Scientist: The target is the C-terminal domain of chicken glutathione S-transferase: DLKERALIDMYVEGLADLYELIMMNVVQPADKKEEHLANALDKAANRYFPVFEKVLKDHGHDFLVGNKLSRADVHLLETILAVEESKPDALAKFPLLQSFKARTSNIPNIKKFLQPGSQRKPRL

The starting nanobody, numbered sequentially along its chain, is: QVQLVESGGGLVQPGGSLRLSCAASGFNARFIIMGWFRQDPGKEREFVAALLWNYPVTAYADSVKGRFTISRDNAKNTLYLQMNNPKPEDTAVYYCARLDGLATMLDVENYDYWGQGTQVTVSS

Computed backbone of the complex, before any changes:
Amino acid sequence: DLKERALIDMYVEGLADLYELIMMNVVQPADKKEEHLANALDKAANRYFPVFEKVLKDHGHDFLVGNKLSRADVHLLETILAVEESKPDALAKFPLLQSFKARTSNIPNIKKFLQPGSQRKPRL
Amino acid sequence: QVQLVESGGGLVQPGGSLRLSCAASGFNARFIIMGWFRQDPGKEREFVAALLWNYPVTAYADSVKGRFTISRDNAKNTLYLQMNNPKPEDTAVYYCARLDGLATMLDVENYDYWGQGTQVTVSS
Repeated sequence: DLKERALIDMYVEGLADLYELIMMNVVQPADKKEEHLANALDKAANRYFPVFEKVLKDHGHDFLVGNKLSRADVHLLETILAVEESKPDALAKFPLLQSFKARTSNIPNIKKFLQPGSQRKPRL
Repeated sequence: QVQLVESGGGLVQPGGSLRLSCAASGFNARFIIMGWFRQDPGKEREFVAALLWNYPVTAYADSVKGRFTISRDNAKNTLYLQMNNPKPEDTAVYYCARLDGLATMLDVENYDYWGQGTQVTVSS
């Protein structure tokens, strides 16, 4: 479905922006690390996660688009895991994202792709 | 269990090249940063280069940018440091190091695992 593909592409593009911001914290010098991380976490909590929480709430399905697993779900999970590496309680205000994380992490093919060293995982 | 074993050190002429290898094991964390540090006797270890395993995020010390290249071979679980155009000031013991998580890769204190080191000597 062309509409579903457009939504998937839009979500993936937005998530890649947040993911890159989080990942670039690892190259920040010590005197700028705190400010960079705070900015990234603020965007996660106030710009990105509320949007995806609302998406899941609005349709009530287990996945972001089309009631089936897509690249958007994998990117959201990756982004959640990256944010949680720095702030373990990042999903405290987002119960549907909490459920999404638990559910999606237990899909066998997703577990395989999330492991360190996986060559099949999309790279940013 | 995490093991890091460096090899490839030795004597090199200025302007030549040398490649260091670090055979690694214990890839059991979601995010793994691996890098190279170097140390002269009586001094603190100095950051050289690092990468986030399986992601396109790298950093280099200013003193080695354009001359050294960090890379990895995922199939062999091996980290490399290609040292092109070495200078006498690059003489040091080089250490492979690993950090689990997304703390800044620039700070020696964030690295939990270290190899035994390999000597690189750049002759005059």

Colleague: All structures and binding outcomes here are computed, and none has been checked by experiment.

Scientist: What happens with G101A and L102Y in CDR3? G101 grazes target E85, while L102 packs against target M23, V26, A82 and E85.

Colleague: Predicted binding is much weaker, and the mutant has no reliable pose. Tyrosine may crowd the leucine's site, or alanine may restrict the loop.

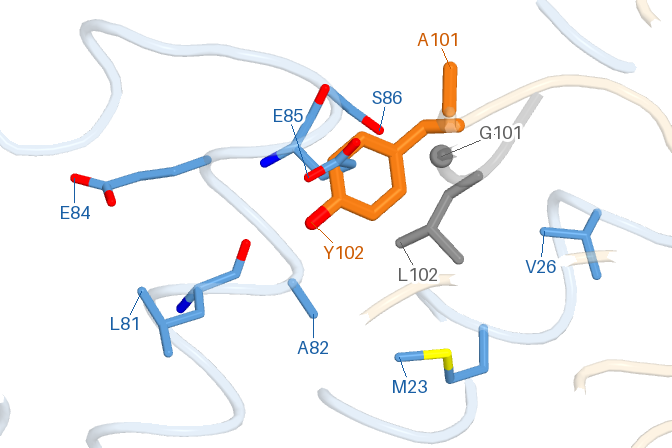
G101A and L102Y overlaid on the parent's pose near target M23, V26 and E85, with old side chains gray, new ones orange and target residues blue. These views use one predicted model apiece and draw its polar contacts as dashes; some don't hold up in repeat predictions, and the text doesn't count them.

Scientist: And A103E with M105I? A103 brushes target V26; M105 packs against target V26 and V27, making a backbone hydrogen bond with V26.

Colleague: Predicted binding strengthens, so this becomes the parent. I105 keeps those contacts, and E103 just reaches target K33. Binder L52 and Y55 gain packing, though Y55 and T104 each lose a hydrogen bond. A more rigid side chain at 105 or opposite charges near K33 could help.

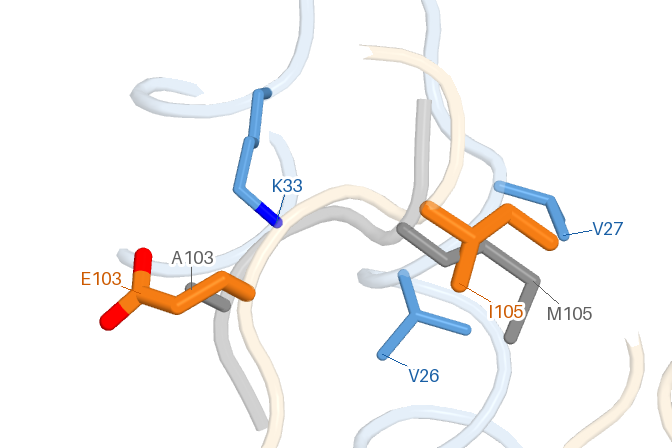
A103E and M105I beside target V26, V27 and K33.

Scientist: What about I33T and D107E? CDR1's I33 rests on target V26, and CDR3's D107 has no consistent contact.

Colleague: Both carry forward, with stronger predicted binding. T33 gives up that packing, E107 grazes target A30, and binder R30 gains a hydrogen bond to target L114's backbone. The contacts don't reveal which mutation helps.

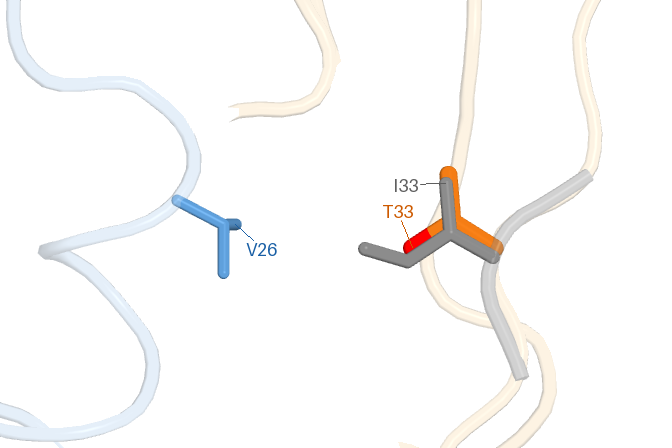
I33T near target V26.

Scientist: Next are Y55I and L106Y. Y55, in CDR2, lies against target Y19, E20 and M23; L106 skims target V26, V27 and Q28.

Colleague: Predicted binding is weaker, so the parent stays. I55 loses target E20, while Y106 packs on target V27 and hydrogen-bonds to its backbone. Binder R30 and T104 lose hydrogen bonds. Isoleucine may cover this helix less well than a broad ring.

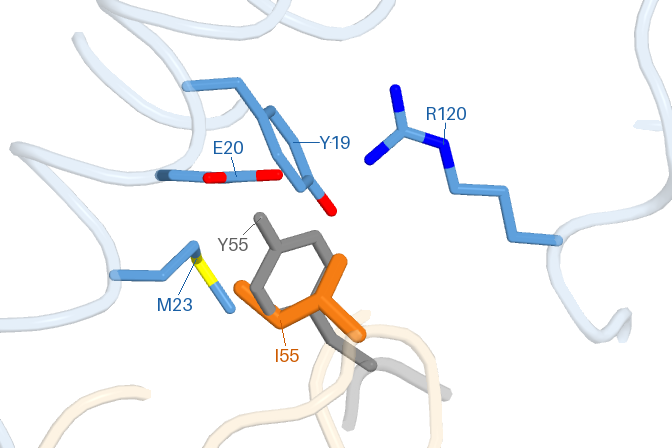
Y55I beside target Y19, E20 and M23.

Scientist: How does F31L fare? This CDR1 ring packs against target M23, L81, A82 and E85.

Colleague: It is predicted to bind far more weakly, with no dependable placement. Leucine is also hydrophobic, so the ring's size and flat shape probably matter.

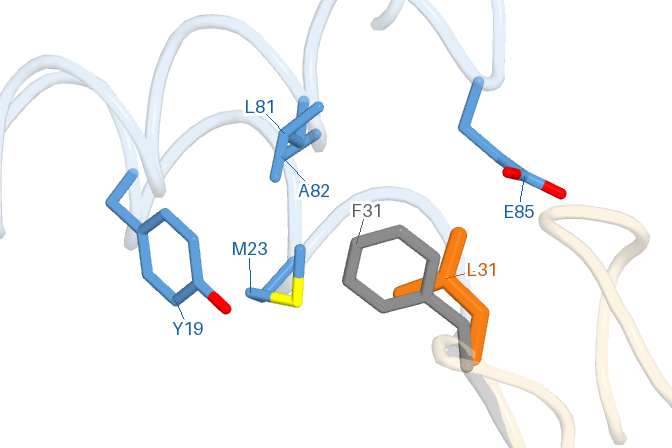
F31L overlaid on the parent's pose near target M23, L81, A82 and E85.

Scientist: And V57Y with I105T? Both original residues pack on target V27, and I105 also holds target V26.

Colleague: Predicted binding weakens sharply, leaving the pose uncertain. Tyrosine could be too bulky, or threonine too polar for those valines.

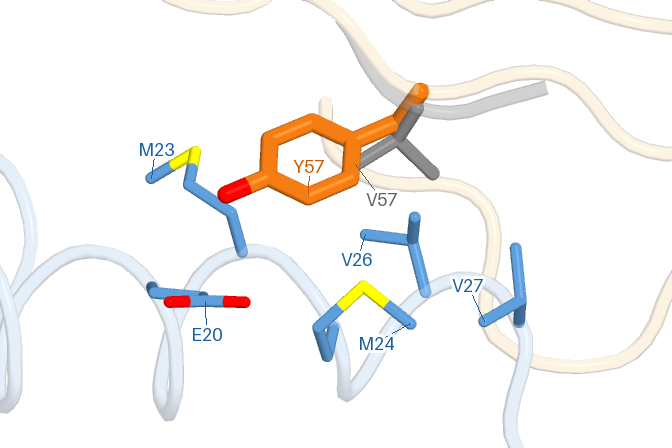
V57Y overlaid on the parent's pose near target M23, M24 and V27.

Scientist: Take N28Y and T104Y. CDR1's N28 grazes target P116; T104 packs against target K33 and hydrogen-bonds to target V26's backbone.

Colleague: Much weaker binding is predicted, without a trustworthy pose. Either ring might lack room, and replacing T104 may cost its hydrogen bond.

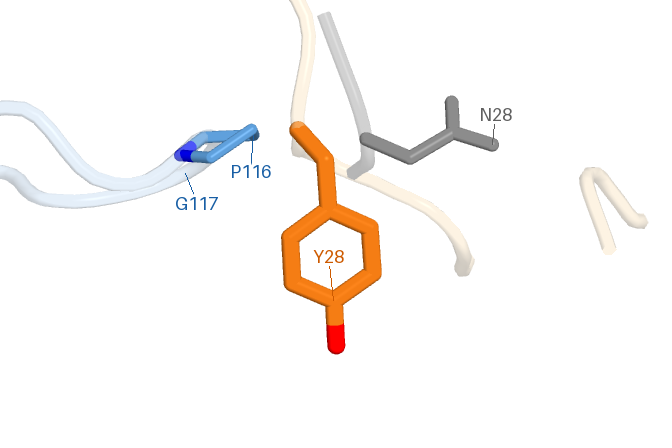
N28Y overlaid on the parent's pose near target P116 and G117.

Scientist: What does N54S do? That CDR2 asparagine hydrogen-bonds to target Q119.

Colleague: Predicted binding is essentially unchanged, and the parent is kept. S54 only brushes target R120, and binder R30 loses its bond to target L114. Neither hydrogen bond seems essential.

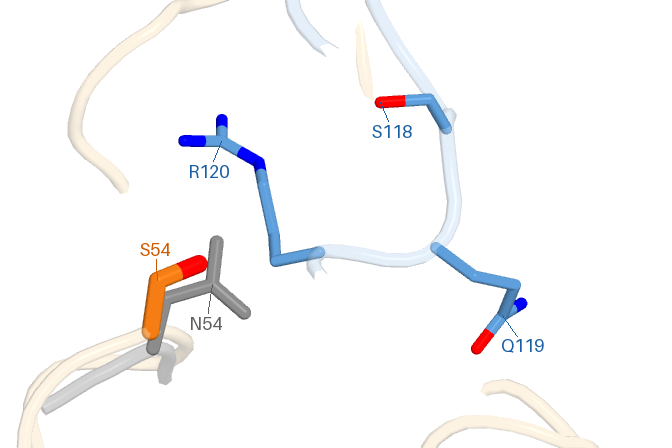
N54S beside target S118, Q119 and R120.

Scientist: Then L52D and Y55Q? In CDR2, L52 sits against target M23 and V26, and Y55 against target Y19, E20 and M23.

Colleague: The mutant's predicted binding is far weaker, and no convincing complex emerges. Both mutations put polar groups beside target M23, where shedding water would probably be costly.

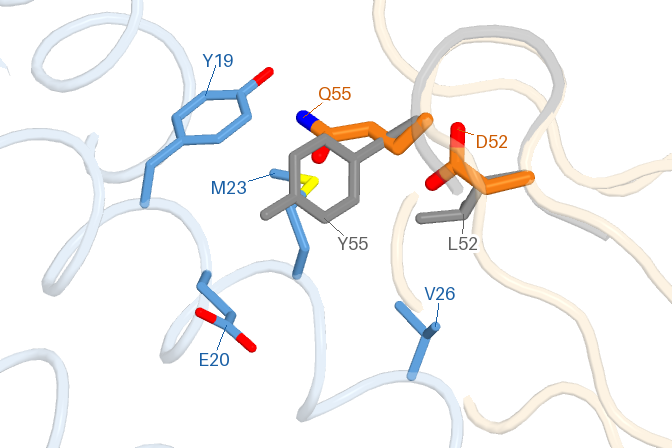
L52D and Y55Q overlaid on the parent's pose near target Y19, E20, M23 and V26.

Scientist: How about N54K with L102Y? N54 bonds to target Q119, and L102 packs on target M23, V26 and E85.

Colleague: Predicted binding becomes much weaker, with the arrangement unresolved. L102Y is shared with the first mutant, which suggests crowding, although it never appears alone.

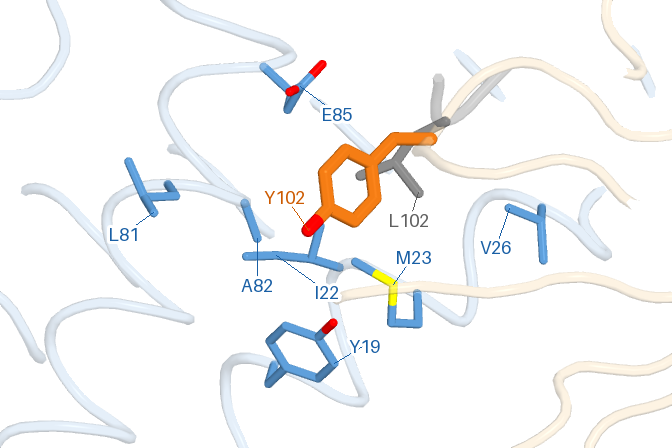
L102Y among target M23, V26, A82 and E85.

Scientist: And E107M by itself? E107 only grazes target A30.

Colleague: Binding is predicted to be far weaker. M107 makes no lasting contact, and binder F31 loses target L81. Those changes hardly explain the size of the drop; the negative charge, shared with the original aspartate, may matter.

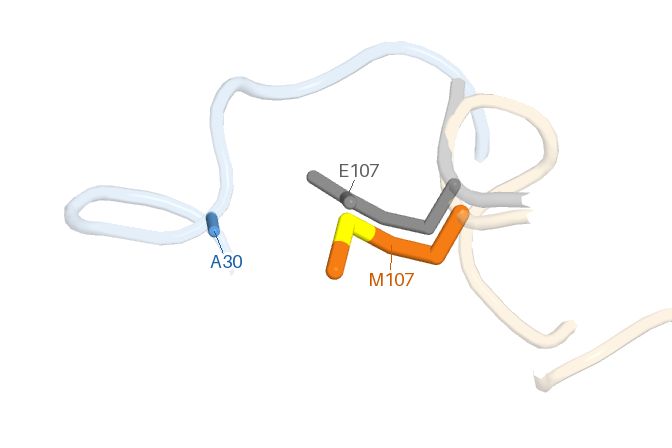
E107M near target A30.

Scientist: What of T104E? The threonine bonds to target V26's backbone and leans on target K33.

Colleague: Predicted binding is again much weaker, and the pose is unreliable. Despite the nearby lysine, this position may need a compact side chain, which would also fit the T104Y mutant.

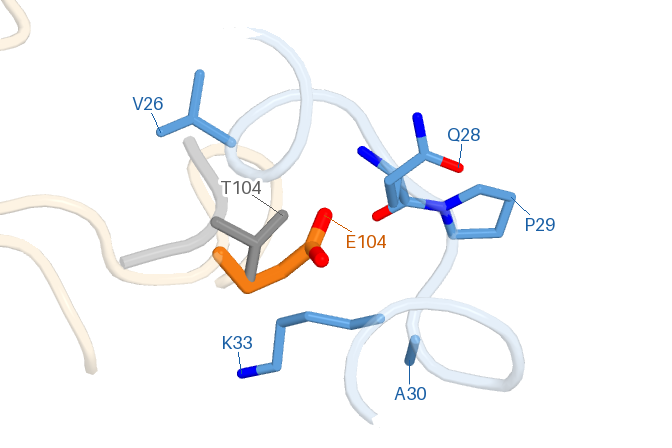
T104E overlaid on the parent's pose near target V26, Q28 and K33.

Scientist: Now N54Q and L102R, replacing the hydrogen bond partner of target Q119 and the leucine against target M23, V26 and E85?

Colleague: They give far weaker predicted binding and no credible pose. Arginine could in principle pair with E85, but probably suits the nonpolar M23 and V26 poorly. N54Q may contribute too.

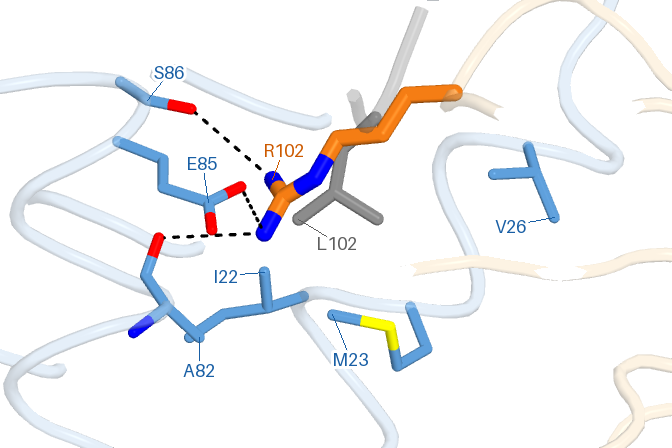
L102R among target M23, V26, A82 and E85.

Scientist: What does L106Y do alone? The leucine lightly touches target V26, V27 and Q28.

Colleague: Predicted binding is stronger, making this the parent. Y106 packs on target V27 and hydrogen-bonds to its backbone, plausibly anchoring the loop. Binder T104 trades its hydrogen bond to target V26 for packing, and binder R30 loses its bond to target L114. This points to Y55I as the liability in the earlier pair.

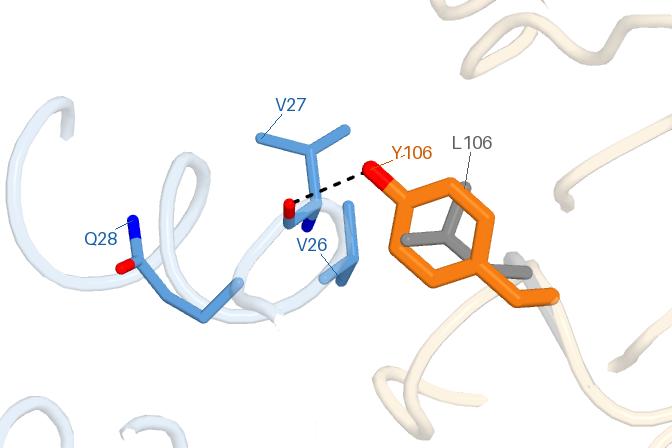
L106Y beside target V26, V27 and Q28.

Scientist: And F27W with L52F? CDR1's F27 makes a backbone hydrogen bond with target G117; L52 packs against target M23 and V26.

Colleague: Predicted binding turns much weaker. W27 loses the bond and just brushes target P116, while F52 keeps only target M23. Either larger side chain may disturb the fit.

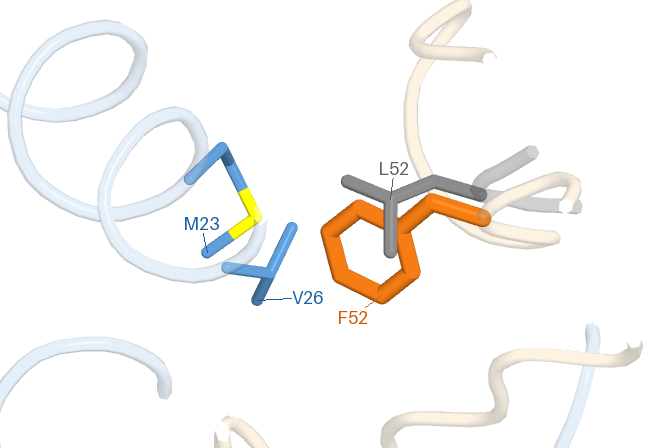
L52F beside target M23 and V26.

Scientist: What about A29S and I105F? CDR1's A29 skims target P116 and G117; I105 packs on target V26 and V27, with its backbone bond to V26.

Colleague: Far weaker binding is predicted. Both positions keep their contacts, and binder E107 gains a salt bridge with target K33. However, binder Y55 loses target E20 and binder V57 loses target V27, so phenylalanine may displace CDR2.

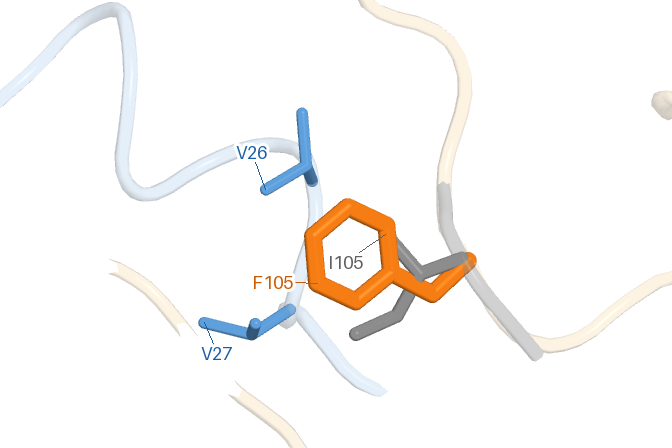
I105F beside target V26 and V27.

Scientist: Which design comes out best?

Colleague: The one carrying I33T, A103E, M105I, L106Y and D107E, with a confidently modelled interface and much stronger predicted binding than the start: QVQLVESGGGLVQPGGSLRLSCAASGFNARFITMGWFRQDPGKEREFVAALLWNYPVTAYADSVKGRFTISRDNAKNTLYLQMNNPKPEDTAVYYCARLDGLETIYEVENYDYWGQGTQVTVSS

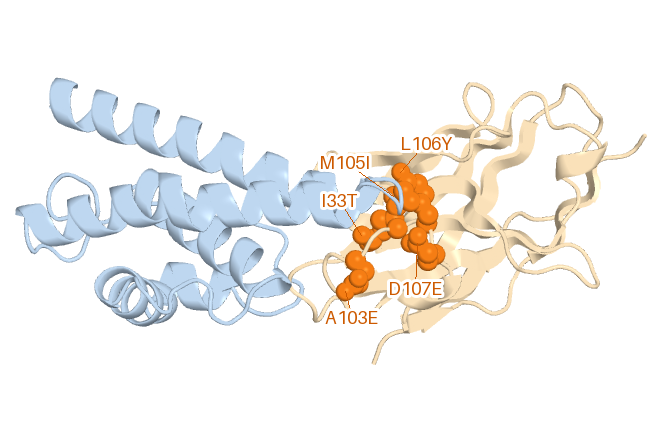
The final complex, with the target pale blue, the binder pale orange and the mutated side chains as orange spheres.

Scientist: So what does this target want from a binder?

Colleague: The predictions favor close, mostly hydrophobic packing around target M23, V26 and V27, extending to Y19, L81, A82 and E85. On the binder, that means aromatic rings at 31 and 55, medium aliphatic side chains at 52, 57, 102 and 105, and a compact threonine at 104. Tyrosine at 106 adds a hydrogen bond to the target's backbone, and an acidic residue seems preferred at 107, while 54 tolerates serine.

They disfavor shrinking those rings, enlarging the aliphatic residues or placing charges against the nonpolar patch. The evidence is firmest at 31, 104, 106 and 107, where single mutations isolate the effect; most other preferences are inferred from pairs.